Side-chain replacements in a minibinder against a CYTH domain-containing protein

A phenylalanine near the C-terminus of the target, a CYTH domain-containing protein, lay among five side chains of a 65-residue helical minibinder in the starting model. All structures and binding effects described here were predicted by computation, and none was measured.

Target sequence: MKFDQKIEKKSSEDNKVEEILKTLSVEGKDVNFDLEGKKYSFKYEYADTGEPGGGVDIYELLINKESVNESDERFIEVKKLFEKVYYIRARFEAP

Starting binder sequence: SNLSYRIRKPLYLTFQEGLKQGISLDIAKRAGDIVIAEVERNGEENYSDEDAAQLMRDTIARLAQ

In silico complex, binder last:
């Protein structure tokens, strides 16, 4: 079946978020997904920002089983993407 | 959402299946919002796991038309 969709301007980030959601698995604090042919694995925590709503923090990031340091640009990008992904997933949030 | 894990799981899995089948994220999100609101309003005890999944599929199909 072919879906009739309007073409709208999407950021590269929005396209990545959509791709992540297709394979996203969250089991407890363990997160796994595929993006651009690579396998991502990390743990997350609810970050206490002192503000209502708070944020999400990640740690122990592996990309294709290779450890990625917190200062690496890839780590920073994954954290930003997952913040958006987590917000969308929260519609279906498990306790 | 106040829905229990019992009902949230089939809704999420069906949302994810829609994305895998090429449904736009916008349509899938809108369908999710509609279905969650309907199930909350009617009471989740009135929906089996399969009822919830089917409602989600039907809602996605309507929005995608």
């Amino acid at each position: 079946m072919k879906f009739d969709q309007k073409i709208e301007k999407k950021s590269s980030e929005d396209n990545k978020v959509e791709e992540i959601l297709k394979t996203l698995s969250v089991e407890g604090k363990d997160v796994n997904f595929d993006l651009e042919g690579k396998k991502y694995s990390f743990k997350y925590e609810y970050a206490d920002t002192g503000e209502p709503g708070g944020g999400v923090d990640i740690y122990e990031l592996l990309i294709n089983k290779e450890s990625v340091n917190e200062s690496d640009e890839r780590f920073i990008e994954v954290k930003k993407l997952f913040e958006k992904v987590y917000y969308i997933r929260a519609r279906f949030e498990a306790p | 959402s106040n829905l229990s894990y019992r009902i949230r799981k089939p809704l999420y899995l069906t949302f994810q299946e829609g994305l895998k089948q090429g449904i736009s994220l916008d349509i899938a999100k809108r369908a999710g919002d509609i279905v969650i609101a309907e199930v909350e309003r009617n009471g989740e005890e009135n929906y089996s796991d399969e009822d919830a999944a089917q409602l989600m599929r039907d809602t996605i199909a309507r929005l995608a038309q």

That phenylalanine, F92, touched R8, L11, Y12 and F15 on the binder's first helix and I36 on its second. Nearby, the target offered hydrophobic I88 and basic R89 and R91, while a separate stretch from E18 to L24 formed the other side of the site. Each variant was made from the running best, initially the starting design, and compared with it.

The first variant, K20E/K29Y, replaced a first-helix lysine lying against target K22 and a second-helix lysine resting on target I88, close to the like charge of R91. Predicted affinity fell, and the binder could not be placed reliably. Removing positive charge near basic target residues was thus not sufficient, although neither replacement could be blamed individually.

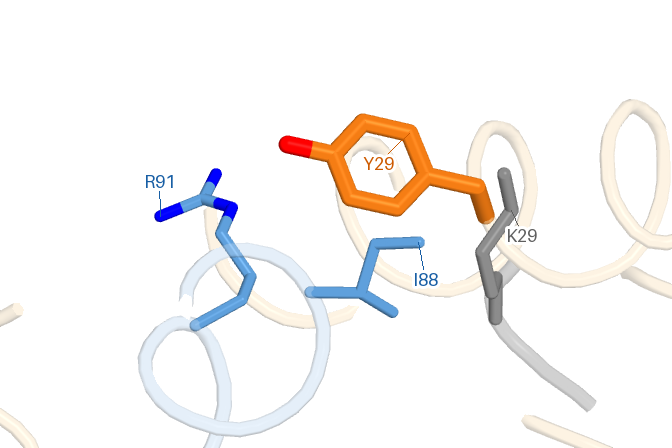
Binder replacement K29Y is shown near target I88 and R91, with the old side chain gray, the new one orange and target residues blue. Each close-up shows one of several predicted models, with close polar atoms joined by dashes; the text goes by what most predictions agree on, which may be fewer bonds.

Y5W/L25K changed a first-helix tyrosine that grazed target A94 and a second-helix leucine that contacted target E18 and L21. The modelled interaction became much weaker, with no dependable binding arrangement. A charge beside hydrophobic L21 was a plausible cause, though the tryptophan may have contributed.

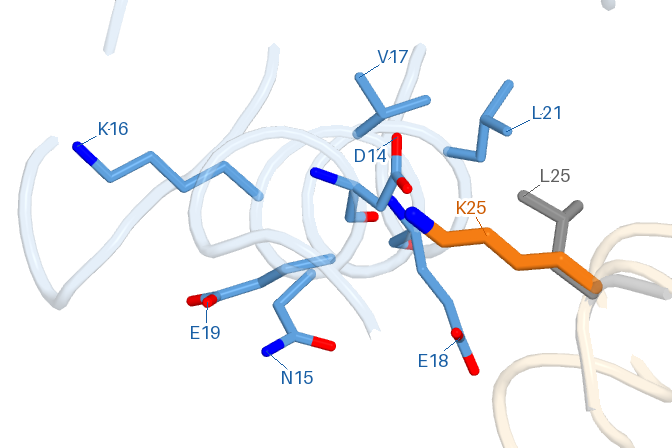
L25K is overlaid on the earlier pose, near target E18 and L21.

D26S/D49E altered aspartates in the second and third helices, neither in steady contact with the target. Predicted binding was essentially unchanged. The new residues also made no lasting contact, and the pair was not kept.

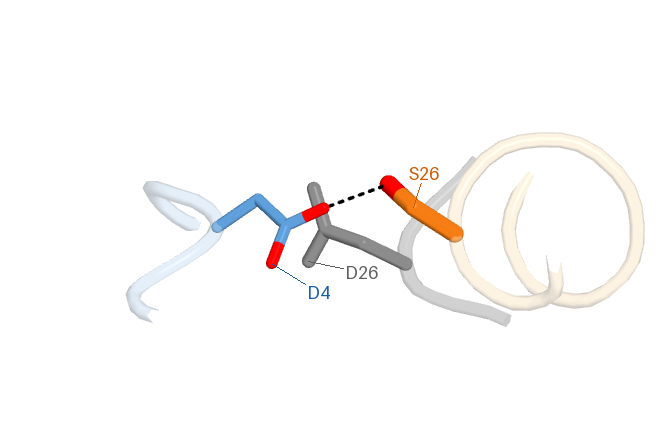
D26S is shown with target D4.

S24H replaced a loop serine that only brushed target E18. The variant performed about as well as the running best in silico and was set aside. Histidine found no steady partner, suggesting that this peripheral position contributed little.

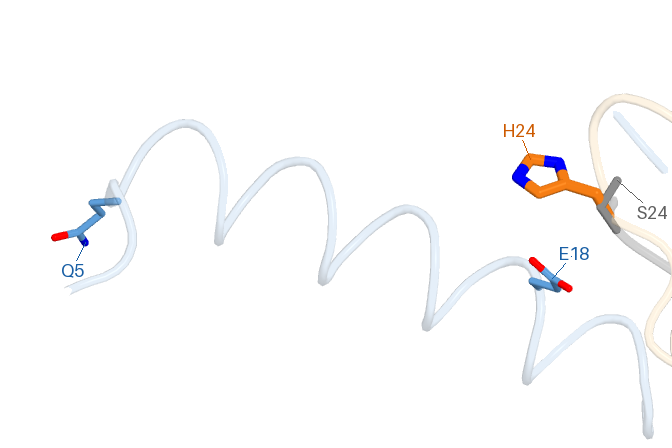
S24H is shown with target Q5 and E18.

L25R changed only the leucine lying against target E18 and L21. Predicted affinity fell sharply, and no reliable complex emerged. Together with the lysine variant, this suggested that covering L21 with a nonpolar side chain mattered more than offering E18 an opposite charge.

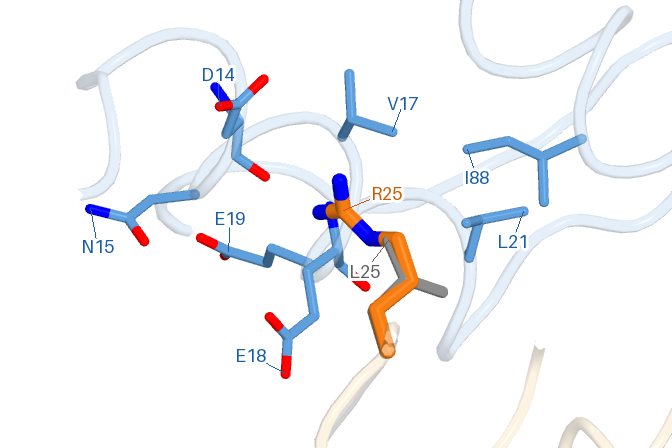
L25R is overlaid on the earlier pose, near target E18, L21 and I88.

I36D replaced the second-helix isoleucine that leaned on target R91 and F92. It was predicted to impair binding. The aspartate made no steady contact, even with the nearby arginine, so hydrophobic packing was apparently lost with no salt bridge in return.

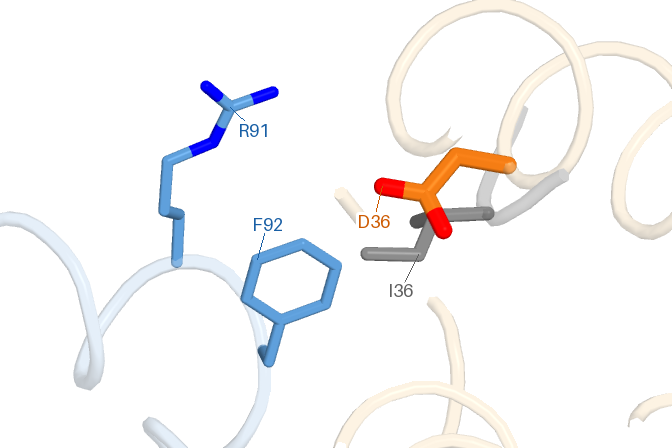
I36D is shown with target R91 and F92.

Y5Q/Q16E changed the tyrosine near target A94 and a first-helix glutamine that touched target K22 and hydrogen-bonded to the backbone of L21 and L24. The variant greatly underperformed in silico, leaving its placement uncertain. Glutamate lacks the amide that lets glutamine donate hydrogen bonds, a possible cause that this pair did not isolate.

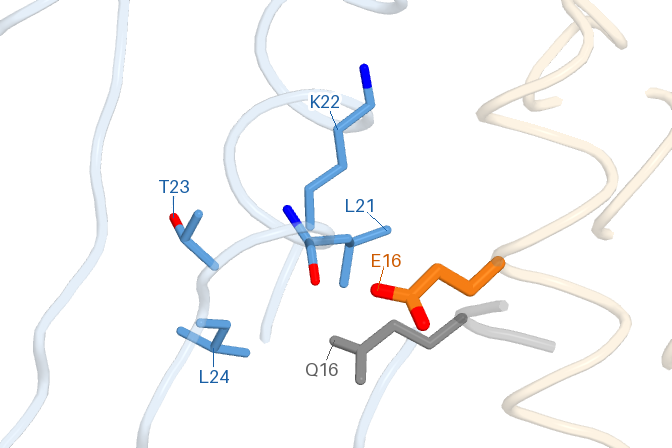
Q16E is shown with target L21, K22, T23 and L24.

K29R/D49E replaced the lysine lying on target I88 near R91, along with the noncontacting third-helix aspartate. Predicted affinity rose, and this variant became the running best. Binder R29 still rested on I88, but the close approach of like charges was gone, while binder E49 stayed out of contact. Reduced repulsion was the likelier explanation, although K29R was not tested alone.

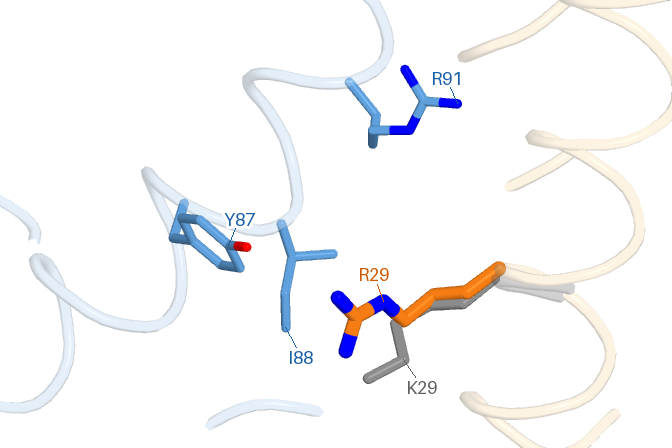
K29R is shown with target Y87, I88 and R91.

Y12F/G18A changed the tyrosine against target R89 and F92 and a first-helix glycine with no steady target contact. The modelled interaction got stronger, and both replacements were carried forward. Binder F12 kept the same partners, and A18 gained none. The contacts did not explain the gain; shedding a partly buried hydroxyl or stabilizing the helix with alanine could each have helped.

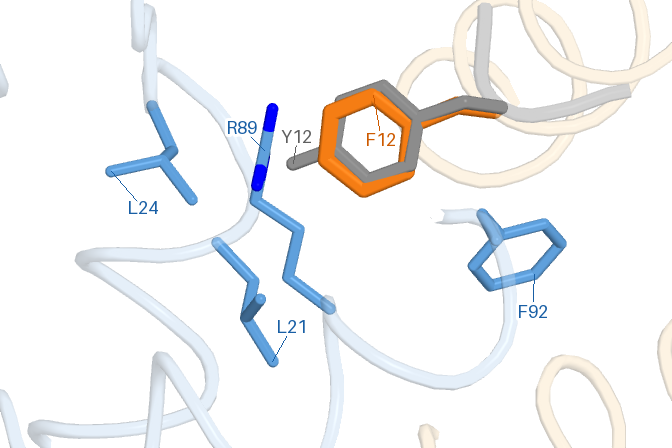
Y12F is shown with target L21, L24, R89 and F92.

S1N/F12L replaced the N-terminal serine, whose backbone hydrogen-bonded to that of target E93, and the ring contacting target R89 and F92. A large fall in predicted affinity followed. Binder N1 bonded to the target backbone at R91, and L12 retained the ring's partners. Elsewhere, binder L25 gained a backbone hydrogen bond to target E18, and binder L19 lost contact with target K22. Leucine may have filled the space less well than a flat ring, but the two replacements were not separated.

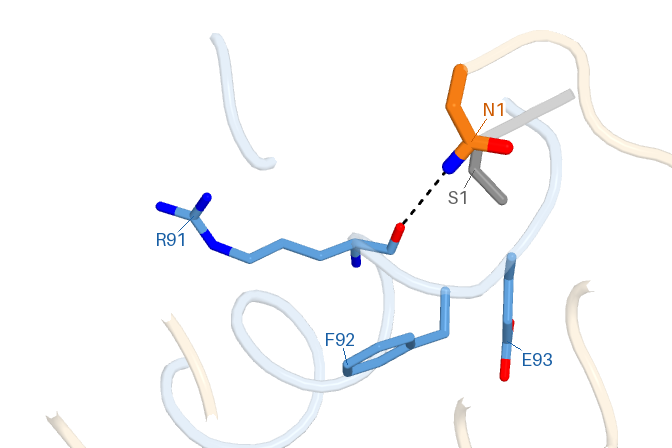
S1N is shown with target R91, F92 and E93.

F12Y/R29E restored the hydroxyl on the ring beside target R89 and F92 and reversed the charge resting on target I88. The pair was predicted to impair binding severely. Binder Y12 kept both partners, and E29 touched I88 and formed a salt bridge with target R91, but binder S1 and L19 lost their contacts with target E93 and K22, respectively. The new salt bridge evidently did not offset the costs, which could not be assigned to either replacement.

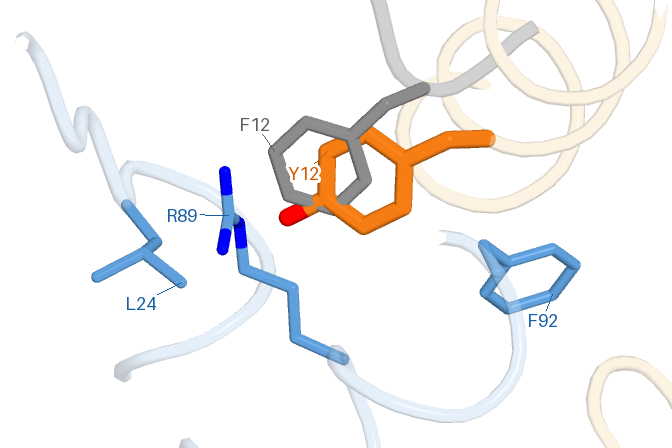
F12Y is shown with target L24, R89 and F92.

F15S replaced the first-helix ring that, in the running best, spanned target L21 and F92. The modelled interaction weakened greatly. Serine scarcely reached F92, and binder S1 lost its backbone bond to target E93. New contacts from binder Q16 to target K22, and from binder L25 to target E18 and I88, did not compensate, probably because the ring had joined the two hydrophobic halves of the site.

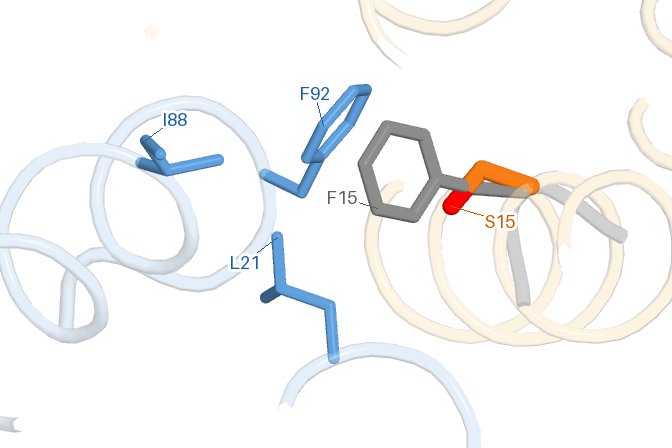
F15S is shown with target L21, I88 and F92.

R8L replaced a first-helix arginine that lay along target F92, E93 and A94 and hydrogen-bonded to the F92 backbone. This variant outperformed the running best in silico and took its place. Leucine touched F92 and E93 without that bond, while binder S1 lost its bond to E93 and binder I36 its contact with F92. These losses did not explain the gain, but a compact, nonpolar side chain may have been cheaper to bury beside F92 than a flexible, charged one.

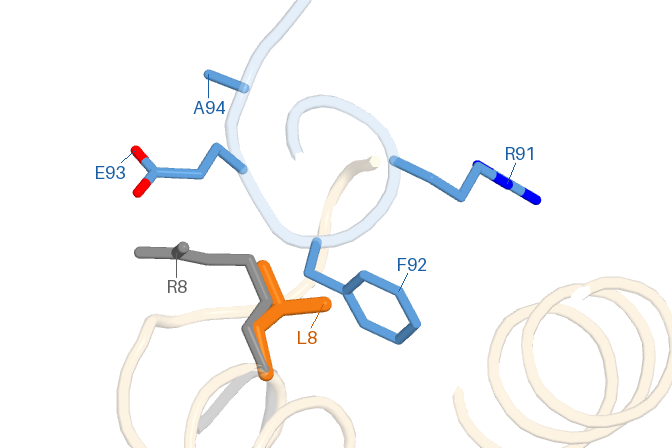
R8L is shown with target R91, F92, E93 and A94.

S1D/F12D changed the terminal serine, now only skimming the target's C-terminal residues, and the ring against target R89 and F92. Predicted affinity dropped steeply, and no trustworthy bound structure was obtained. Loss of aromatic packing and a charge beside F92 seemed the likeliest causes, though S1D could have contributed.

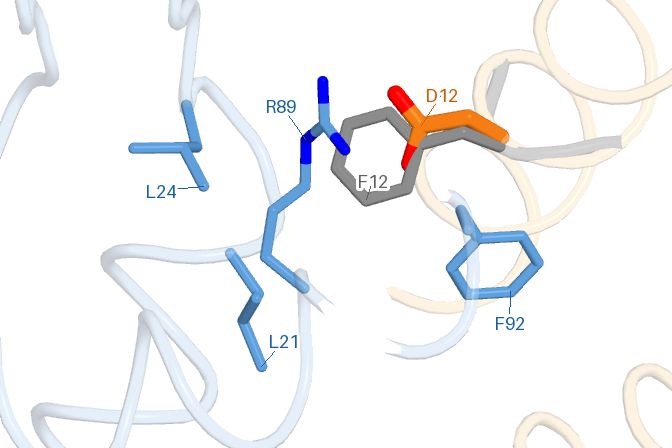
F12D is overlaid on the earlier pose, near target L21, L24, R89 and F92.

K9I/Q16R replaced a first-helix lysine without steady target contact and the glutamine bonded to the target backbone at L21 and L24. In silico, the variant underperformed by a wide margin and had no well-defined position on the target. Arginine can donate hydrogen bonds, but it may have been too long for this site or repelled by target K22. An effect of K9I was not excluded.

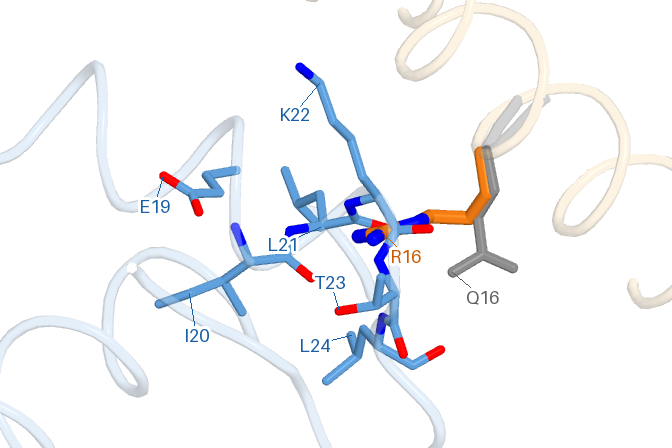
Q16R is overlaid on the earlier pose, near target L21, K22 and L24.

Q16E, on its own, exchanged that same backbone-binding amide for a carboxylate. The modelled interaction became far weaker, and the complex could not be predicted with confidence. Because the two side chains are nearly the same size, the result pointed to a need for a neutral hydrogen-bond donor facing the target's backbone carbonyls.

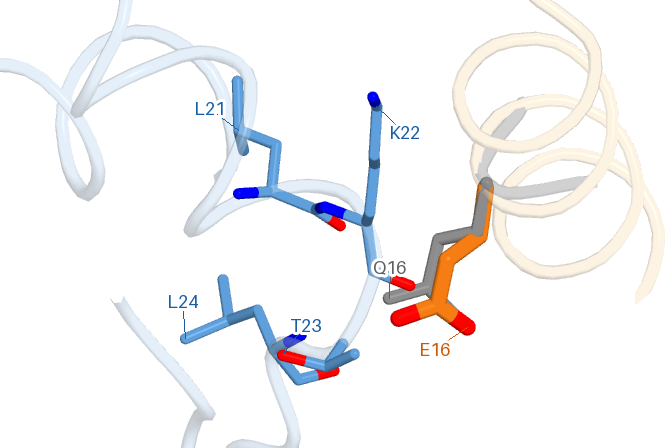
Q16E is overlaid on the earlier pose, near target L21, K22, T23 and L24.

F15Y added a hydroxyl to the ring between target L21 and F92. Predicted affinity fell markedly, with no convincing placement of the binder. This hydrophobic spot probably offered neither room nor a hydrogen-bond partner for the extra group.

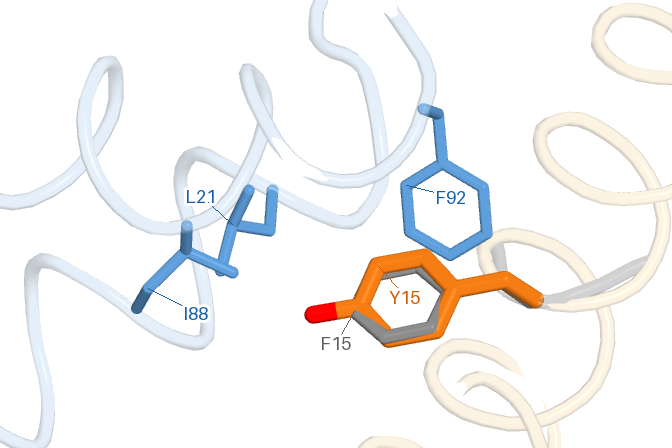
F15Y is overlaid on the earlier pose, near target L21, I88 and F92.

The best design overall carried R8L/Y12F/G18A/K29R/D49E. It far outperformed the starting design in silico, and its interface was predicted with confidence.

Final binder sequence: SNLSYRILKPLFLTFQEALKQGISLDIARRAGDIVIAEVERNGEENYSEEDAAQLMRDTIARLAQ

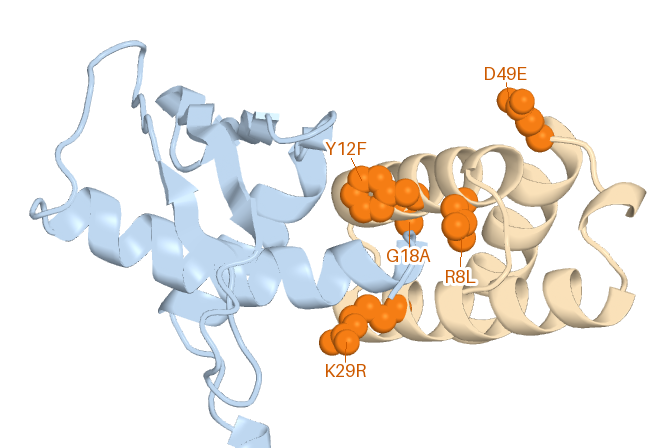
The final complex is shown with the target pale blue, the binder pale orange and the side chains that differ from the start as orange spheres.

Overall, the predictions favored a hydrophobic binder face covering target F92 and L21, with leucine at binder positions 8 and 25 and phenylalanine at 12 and 15. The evidence at position 12 came only from paired replacements. Around this core they favored glutamine at 16 for the target backbone at L21 and L24, nonpolar isoleucine at 36 against target R91, and probably arginine at 29 over target I88. Binder L11 on target F92, binder L19 and K20 against target K22, and the salt bridge from binder D33 to target R91 completed the interface but were never varied.

The predictions disfavored charged replacements at binder positions 25 and 36, a small or hydroxyl-bearing residue at 15, and glutamate at 16. Less certainly, they also disfavored arginine at 16 and nonaromatic residues at 12. Well-fitted nonpolar side chains and preserved hydrogen bonds from binder Q16 fared better than new charges placed opposite the target's charged residues.